Target, a phosphopantetheine-binding protein from Halorhodospira: MTEETEARIERALREALTEIVPEADVGRLDAERTLHAQLGLDSVDFLRFQAALERTAGVSIPGAHGYRLATLDGCRRYLREKLLAG

Starting binder, a 117-residue nanobody numbered sequentially: EVQLVESGGGLVQTGGSLRLSCTASGSISSIIAAGWYRQVPGTQYELVAGIVGSGETFYEDSVKGRFTISRDNAKNTLYLQMNSLKPEDTGMYYCAGDYRGSPHPSWGQGTQVTVSS

Folding the sequences together gives this model.
């Protein structure tokens, strides 16, 4: 995994999260706790985050994959998988 | 790789309860995330509830307070306790799981839940 790929993932996450929660600071989030609890997201907010991440990361995220995006660790793992596969 | 098998579906009256089980087998490792989805044929899958490795849970707004997801690590089994069931909860319920040592996530074959009025 290259530094450019990791930077792309981090930028995509930061951009997608701030679209939903403008004051979000990704560096202050616990990577293993849910985004729902840490940012106060309801289910609609989380679906909007997933759609934003598709755009900012440039990947397709089927609705059936949403459970994998519940934490930052999950998002990073998911995006690495998608970018390595493609 | 991990295989998932759901059970516990059935026919129940409005206001009733069911408990769904999802048992994992195969090369099981620590869970990253798991969840329950439901679908009425011809519609998109709806994420109903999820649980992550830390044990934290999250729910679709329409089931919050009625459904509870839980996990028994000793049995490698994920549960969905469904209370105060409504006809709108009718559908095929699937469990999904992403395990740290598995190359790809797993889905079950589904279990039917039918809530009569």
């Amino acid at each position: 995994m290259t530094e450019e790929t990791e930077a792309r993932i981090e930028r995509a996450l930061r951009e997608a999260l701030t679209e939903i929660v403008p004051e979000a600071d990704v560096g202050r989030l616990d990577a293993e706790r849910t985004l729902h609890a840490q940012l106060g997201l309801d289910s609609v907010d989380f679906l909007r985050f997933q759609a934003a991440l598709e755009r900012t990361a440039g990947v397709s995220i089927p609705g059936a994959h949403g459970y994998r995006l519940a934490t930052l660790d999950g998002c990073r793992r998911y995006l690495r998988e998608k970018l390595l596969a493609g | 790789e991990v295989q998932l098998v759901e059970s516990g579906g059935g026919l129940v009256q409005t206001g009733g309860s069911l408990r769904l089980s999802c048992t994992a087998s195969g090369s099981i490792s620590s869970i990253i995330a798991a969840g329950w989805y439901r679908q009425v044929p011809g519609t998109q899958y709806e994420l109903v509830a999820g649980i992550v490795g830390s044990g934290e849970t999250f729910y679709e707004d329409s089931v919050k307070g009625r459904f509870t997801i839980s996990r028994d690590n000793a049995k490698n089994t994920l549960y969905l306790q469904m209370n105060s069931l409504k006809p709108e909860d009718t559908g095929m319920y699937y469990c999904a799981g992403d395990y740290r040592g598995s190359p790809h996530p797993s889905w079950g074959q589904g279990t039917q839940v039918t809530v009569s009025s």

The target site spanned helix and loop residues, including Glu32 to Thr34, His36, Ser43, Gly63 to Arg68, Ala70, Thr71, Arg77 and Glu81. The binder began with Ala33, Tyr37, Leu47, Phe58, Ala96 and Asp98 gathered around target Tyr67. Every structure and binding effect here was computed, not measured.

## Round 1

Summary line: alanine 96 to methionine and predicted binding. Direction: sharply downward. Binder Ala96, in CDR3, had packed against target Tyr67, whereas methionine only grazed Tyr67 and Arg68. The pose shifted, and despite some new contacts, binder Tyr37 lost its hydrogen bonds to the backbone of target Gly63 and Gly66. The longer side chain probably lacked room.

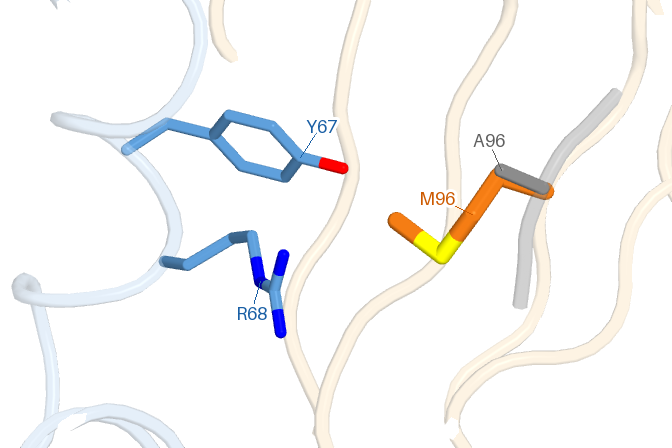
Alanine 96 to methionine near target Tyr67 and Arg68, with the old binder overlaid on the new pose (old side chain gray, new orange, target residues blue). In every panel, a dashed line is a polar contact in that particular model; the text goes by what most predictions agree on, which may be fewer bonds.

## Round 2

With alanine 96 to leucine, the binder was predicted to hold the target less firmly. Leucine still packed on target Tyr67, but binder Leu47 no longer did, and a new salt bridge from binder Arg100 to target Asp73 did not compensate. Both results suggested that position 96 suited a small residue.

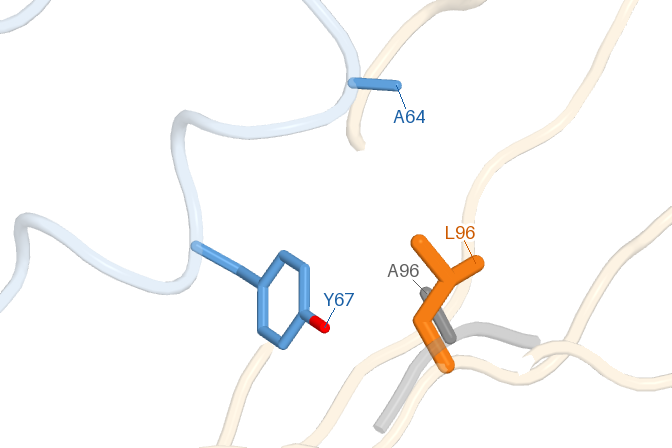
Alanine 96 to leucine, with target Ala64 and Tyr67.

## Round 3

If valine 52 to serine were made, binding would probably be severely compromised. Binder Val52, in CDR2, had rested against target Thr34 and Thr71; the variant could not be placed reliably. Small, polar serine presumably could not replace valine's nonpolar contact with the threonines.

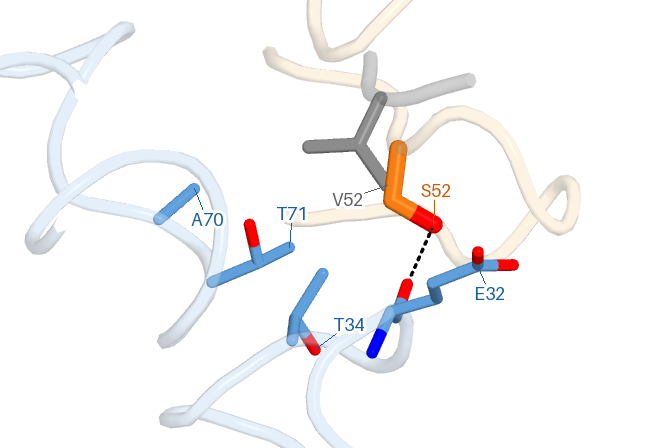
Valine 52 to serine, with target Glu32, Thr34, Ala70 and Thr71.

## Round 4

Summary line: phenylalanine 58 to glutamate, tyrosine 99 to alanine, and predicted binding. Direction: steeply downward. Binder Phe58, in CDR2, had packed on target His36, Tyr67 and Ala70, while binder Tyr99 only brushed target Arg77. No dependable pose emerged, and this round alone could not separate the edits.

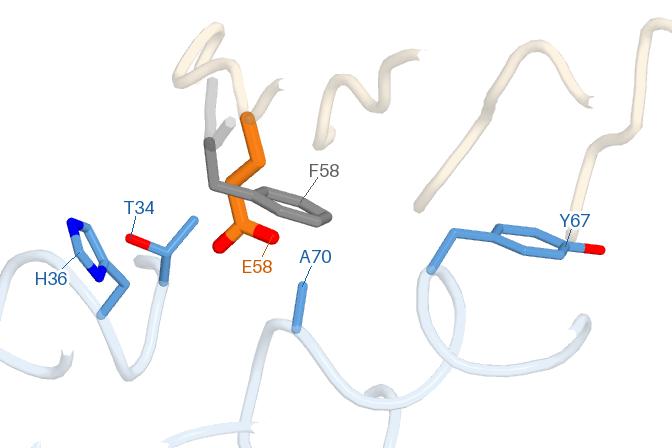
Phenylalanine 58 to glutamate, with target Thr34, His36, Tyr67 and Ala70.

## Round 5

With glycine 35 to arginine and serine 102 to tryptophan, the modelled binder held the target far less firmly. Binder Gly35 had lain at the edge of target Tyr67, and binder Ser102 at the edge of target Arg77. Either bulky replacement might have crowded the interface, but the pose was too uncertain to tell.

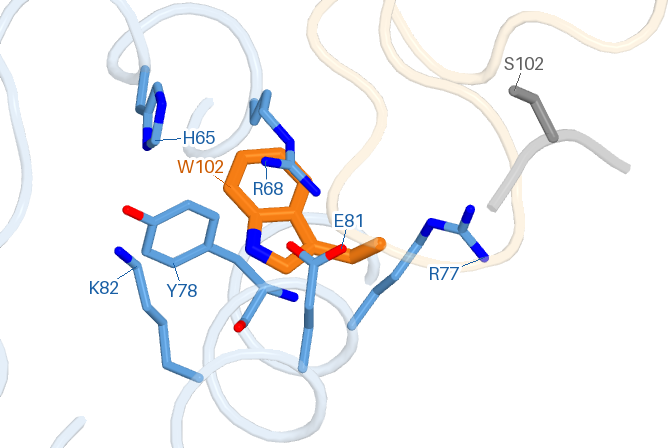
Serine 102 to tryptophan, overlaid on the earlier pose, near target Arg68, Arg77 and Glu81.

## Round 6

If phenylalanine 58 to glutamate were made alone, binding would probably be badly compromised. The model again found no trustworthy pose, so this edit sufficed to account for the loss in round 4. A carboxylate was likely a poor substitute for a ring packed among target His36, Tyr67 and Ala70.

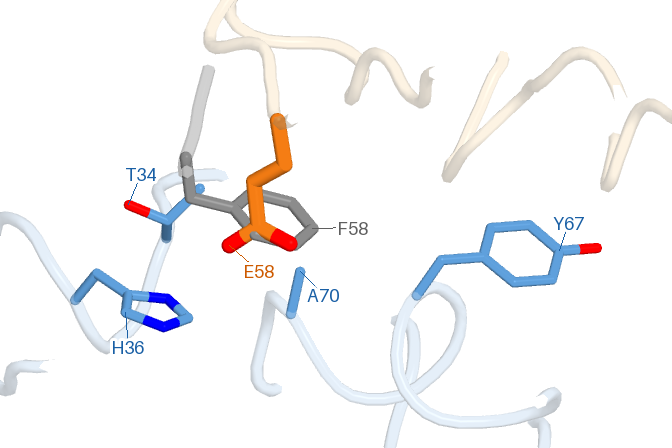
Phenylalanine 58 to glutamate alone, with target Thr34, His36, Tyr67 and Ala70.

## Round 7

Summary line: phenylalanine 58 to asparagine, glycine 97 to isoleucine, and predicted binding. Direction: strongly downward. Of the ring's former target partners, binder Asn58 kept only His36. Binder Ile97, like glycine, hardly reached target Tyr67. Hydrogen bonds to target Gly63 and Ser43 and a salt bridge to target Arg77 also disappeared. Lost packing was a plausible cause, though neither edit was isolated.

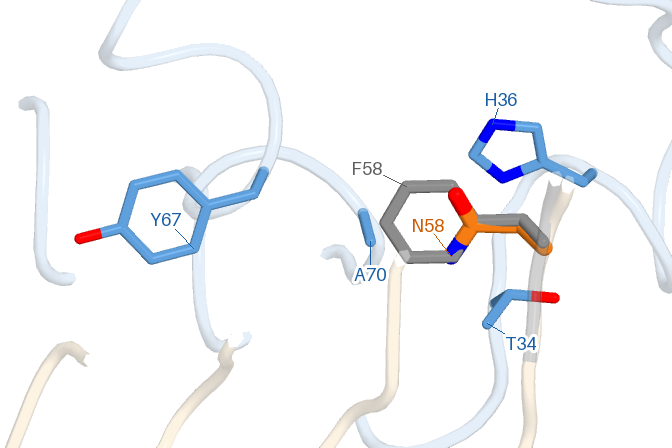
Phenylalanine 58 to asparagine, with target Thr34, His36, Tyr67 and Ala70.

## Round 8

With glycine 97 to phenylalanine, the binder was predicted to hold the target more firmly. This CDR3 position went from grazing target Tyr67 to making a backbone hydrogen bond with it, and binder His104 replaced Pro105 against target Arg68. Since the new bond used the backbone, replacing flexible glycine may have helped by settling the loop. The variant became the parent sequence.

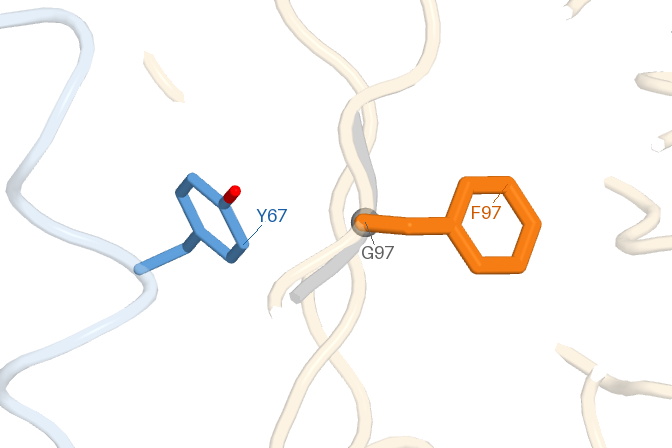
Glycine 97 to phenylalanine, with target Tyr67.

## Round 9

If glycine 35 to aspartate and phenylalanine 58 to leucine were made, binding would probably be greatly compromised. The pair put a charge near target Tyr67 and removed the ring lying on target His36, Tyr67 and Ala70. Without a credible pose, the loss could not be assigned to either.

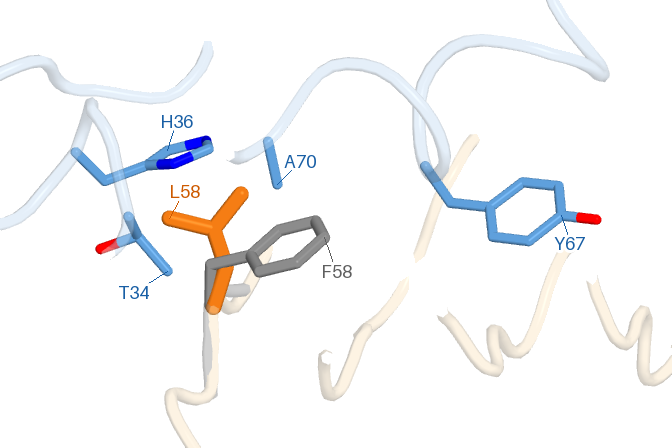
Phenylalanine 58 to leucine, overlaid on the earlier pose, with target Thr34, His36, Tyr67 and Ala70.

## Round 10

Summary line: glutamate 56 to aspartate, histidine 104 to tyrosine, and predicted binding. Direction: essentially none. Binder Asp56, in CDR2, kept the salt bridge to target Arg33 and the hydrogen bond to the backbone of target Thr34, but lost the other bond to Thr34. Binder Tyr104 gave up histidine's contacts with target Arg68 and Glu81. New contacts from binder Ser54 to target Glu32 may have offset these losses. The parent sequence stayed.

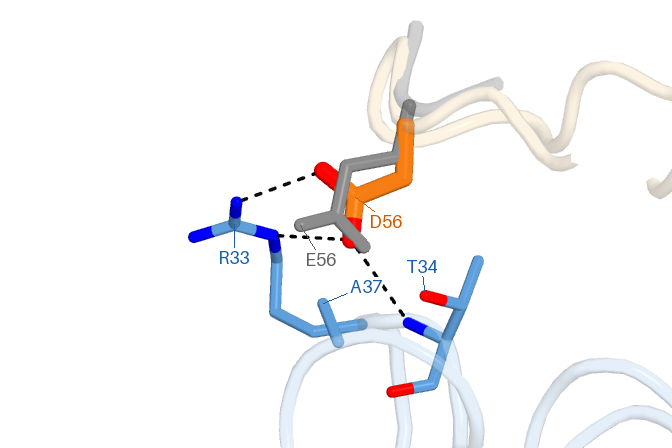
Glutamate 56 to aspartate, with target Arg33, Thr34 and Ala37.

## Round 11

With phenylalanine 58 to glycine and phenylalanine 97 to histidine, the binder was expected to hold the target much less firmly. No convincing pose was found. Glycine left no side chain to lie on target His36, Tyr67 and Ala70, a likely cost, while the separate effect of binder His97 remained unknown.

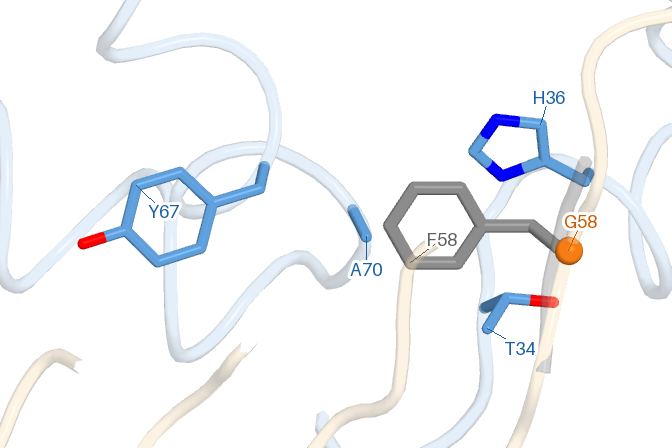
Phenylalanine 58 to glycine, overlaid on the earlier pose, with target Thr34, His36, Tyr67 and Ala70.

## Round 12

If aspartate 98 to glutamate were made, binding would probably be improved. In the parent sequence, this CDR3 aspartate had only packed on target Tyr67 and Arg68. Glutamate kept that packing and added salt bridges to target Arg68 and Arg77 and a backbone hydrogen bond to Tyr67, although binder Phe58 lost touch with Tyr67. The extra methylene apparently brought the charge within reach of both arginines. The edit was carried forward.

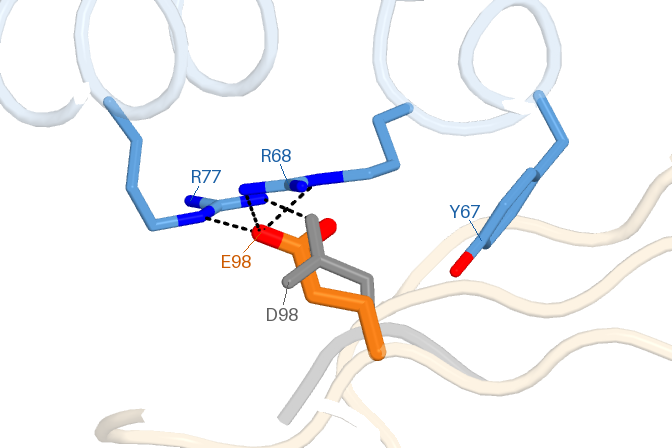
Aspartate 98 to glutamate, with target Tyr67, Arg68 and Arg77.

## Round 13

Summary line: isoleucine 32 to leucine, serine 54 to asparagine, and predicted binding. Direction: upward. In CDR1, binder Leu32 packed on target Arg77, which isoleucine by then only skimmed. In CDR2, binder Asn54 turned a glancing contact into a hydrogen bond with the backbone of target Glu32. Either could have supplied the gain, and both entered the parent sequence.

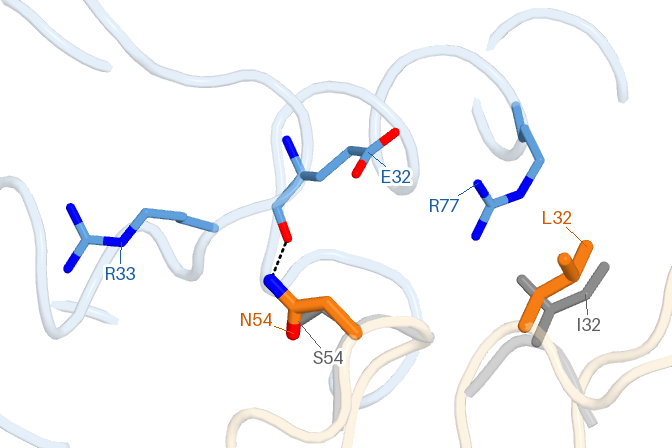
Serine 54 to asparagine and isoleucine 32 to leucine, with target Glu32, Arg33 and Arg77.

## Round 14

With phenylalanine 58 to tryptophan and histidine 104 to tyrosine, the modelled binder held the target far less firmly. Binder Trp58 kept target His36 and Ala70 and also reached Tyr67, but binder Tyr104 lost the hydrogen bonds to target Arg68 and Glu81. Binder Glu98 lost its backbone bond to Tyr67 and sat near the like charge of Glu81. Tyr104 had been tolerated in round 10, hinting that the larger ring was responsible, but the surrounding sequence differed.

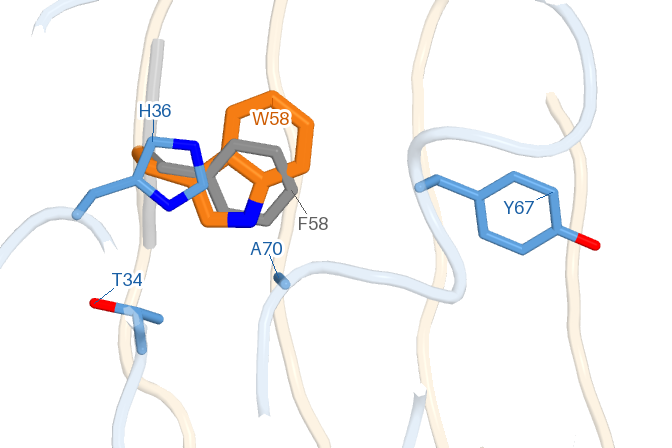
Phenylalanine 58 to tryptophan, with target Thr34, His36, Tyr67 and Ala70.

## Round 15

If phenylalanine 97 to lysine were made, binding would probably be about the same. Lysine preserved the backbone hydrogen bond to target Tyr67, suggesting that this position did not need a ring. Binder His104 gained packing on target Arg68, while binder Glu98 lost its backbone bond to Tyr67. The parent sequence kept phenylalanine.

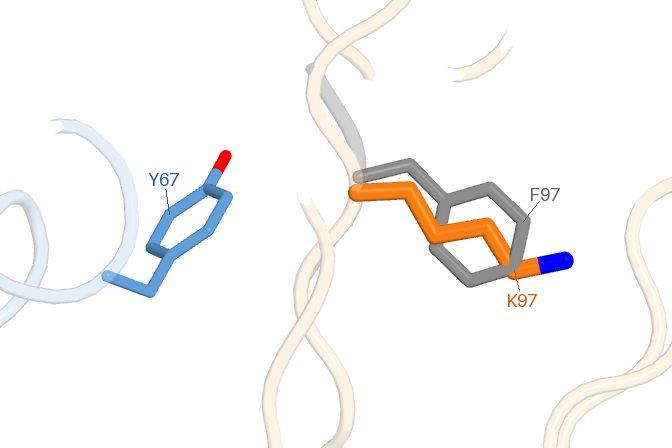
Phenylalanine 97 to lysine, with target Tyr67.

## Round 16

Summary line: leucine 32 to arginine, phenylalanine 58 to threonine, and predicted binding. Direction: downward. Binder Arg32 still packed on target Arg77 but brought two positive charges together. Binder Thr58 touched target Thr34 and His36 and lost Ala70. Repulsion, reduced packing or both could have explained the decline, and neither edit was kept.

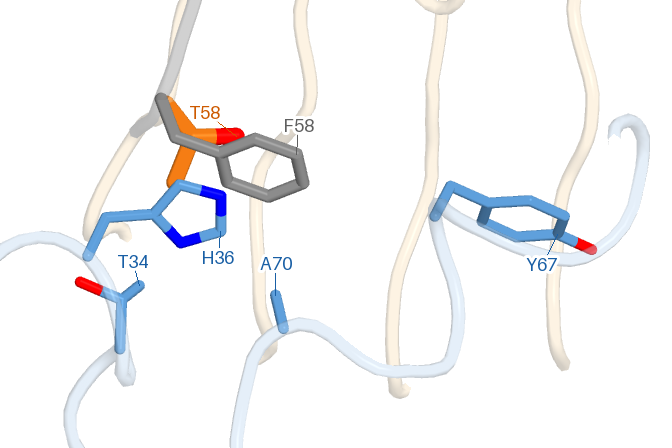
Phenylalanine 58 to threonine, with target Thr34, His36, Tyr67 and Ala70.

## The final design

The best design came from round 13 and carried Leu32, Asn54, Phe97 and Glu98. It was predicted to bind far better than the starting binder, with a confidently modelled interface.

Final sequence: EVQLVESGGGLVQTGGSLRLSCTASGSISSILAAGWYRQVPGTQYELVAGIVGNGETFYEDSVKGRFTISRDNAKNTLYLQMNSLKPEDTGMYYCAFEYRGSPHPSWGQGTQVTVSS

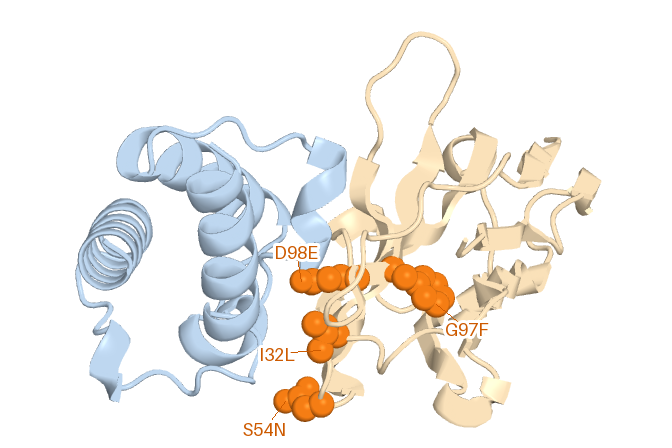
The final complex, with the target pale blue, the binder pale orange and the side chains that differ from the start as orange spheres.

## What the target wanted

The predictions favored a close fit around target Tyr67, with binder Ala33, Tyr37, Leu47 and a small Ala96 packed against it. Binder Tyr37 also hydrogen-bonded to the target backbone at Gly63, Ala64, Gly66 and Tyr67. At binder position 97, phenylalanine and lysine served equally, both bonding through the backbone, while position 98 favored glutamate, long enough to pair with target Arg68 and Arg77.

In CDR2, the models favored nonpolar Val52 against target Thr34 and Thr71, Phe58 against target His36 and Ala70, and an acid at position 56 facing target Arg33. Binder Leu32 and Asn54 helped as a pair.

The clearest things to avoid were bulk at binder position 96, serine at 52 and glutamate at 58. Every other replacement of Phe58, and both charged replacements of Gly35, also lowered predicted binding, though only ever in combination with a second edit.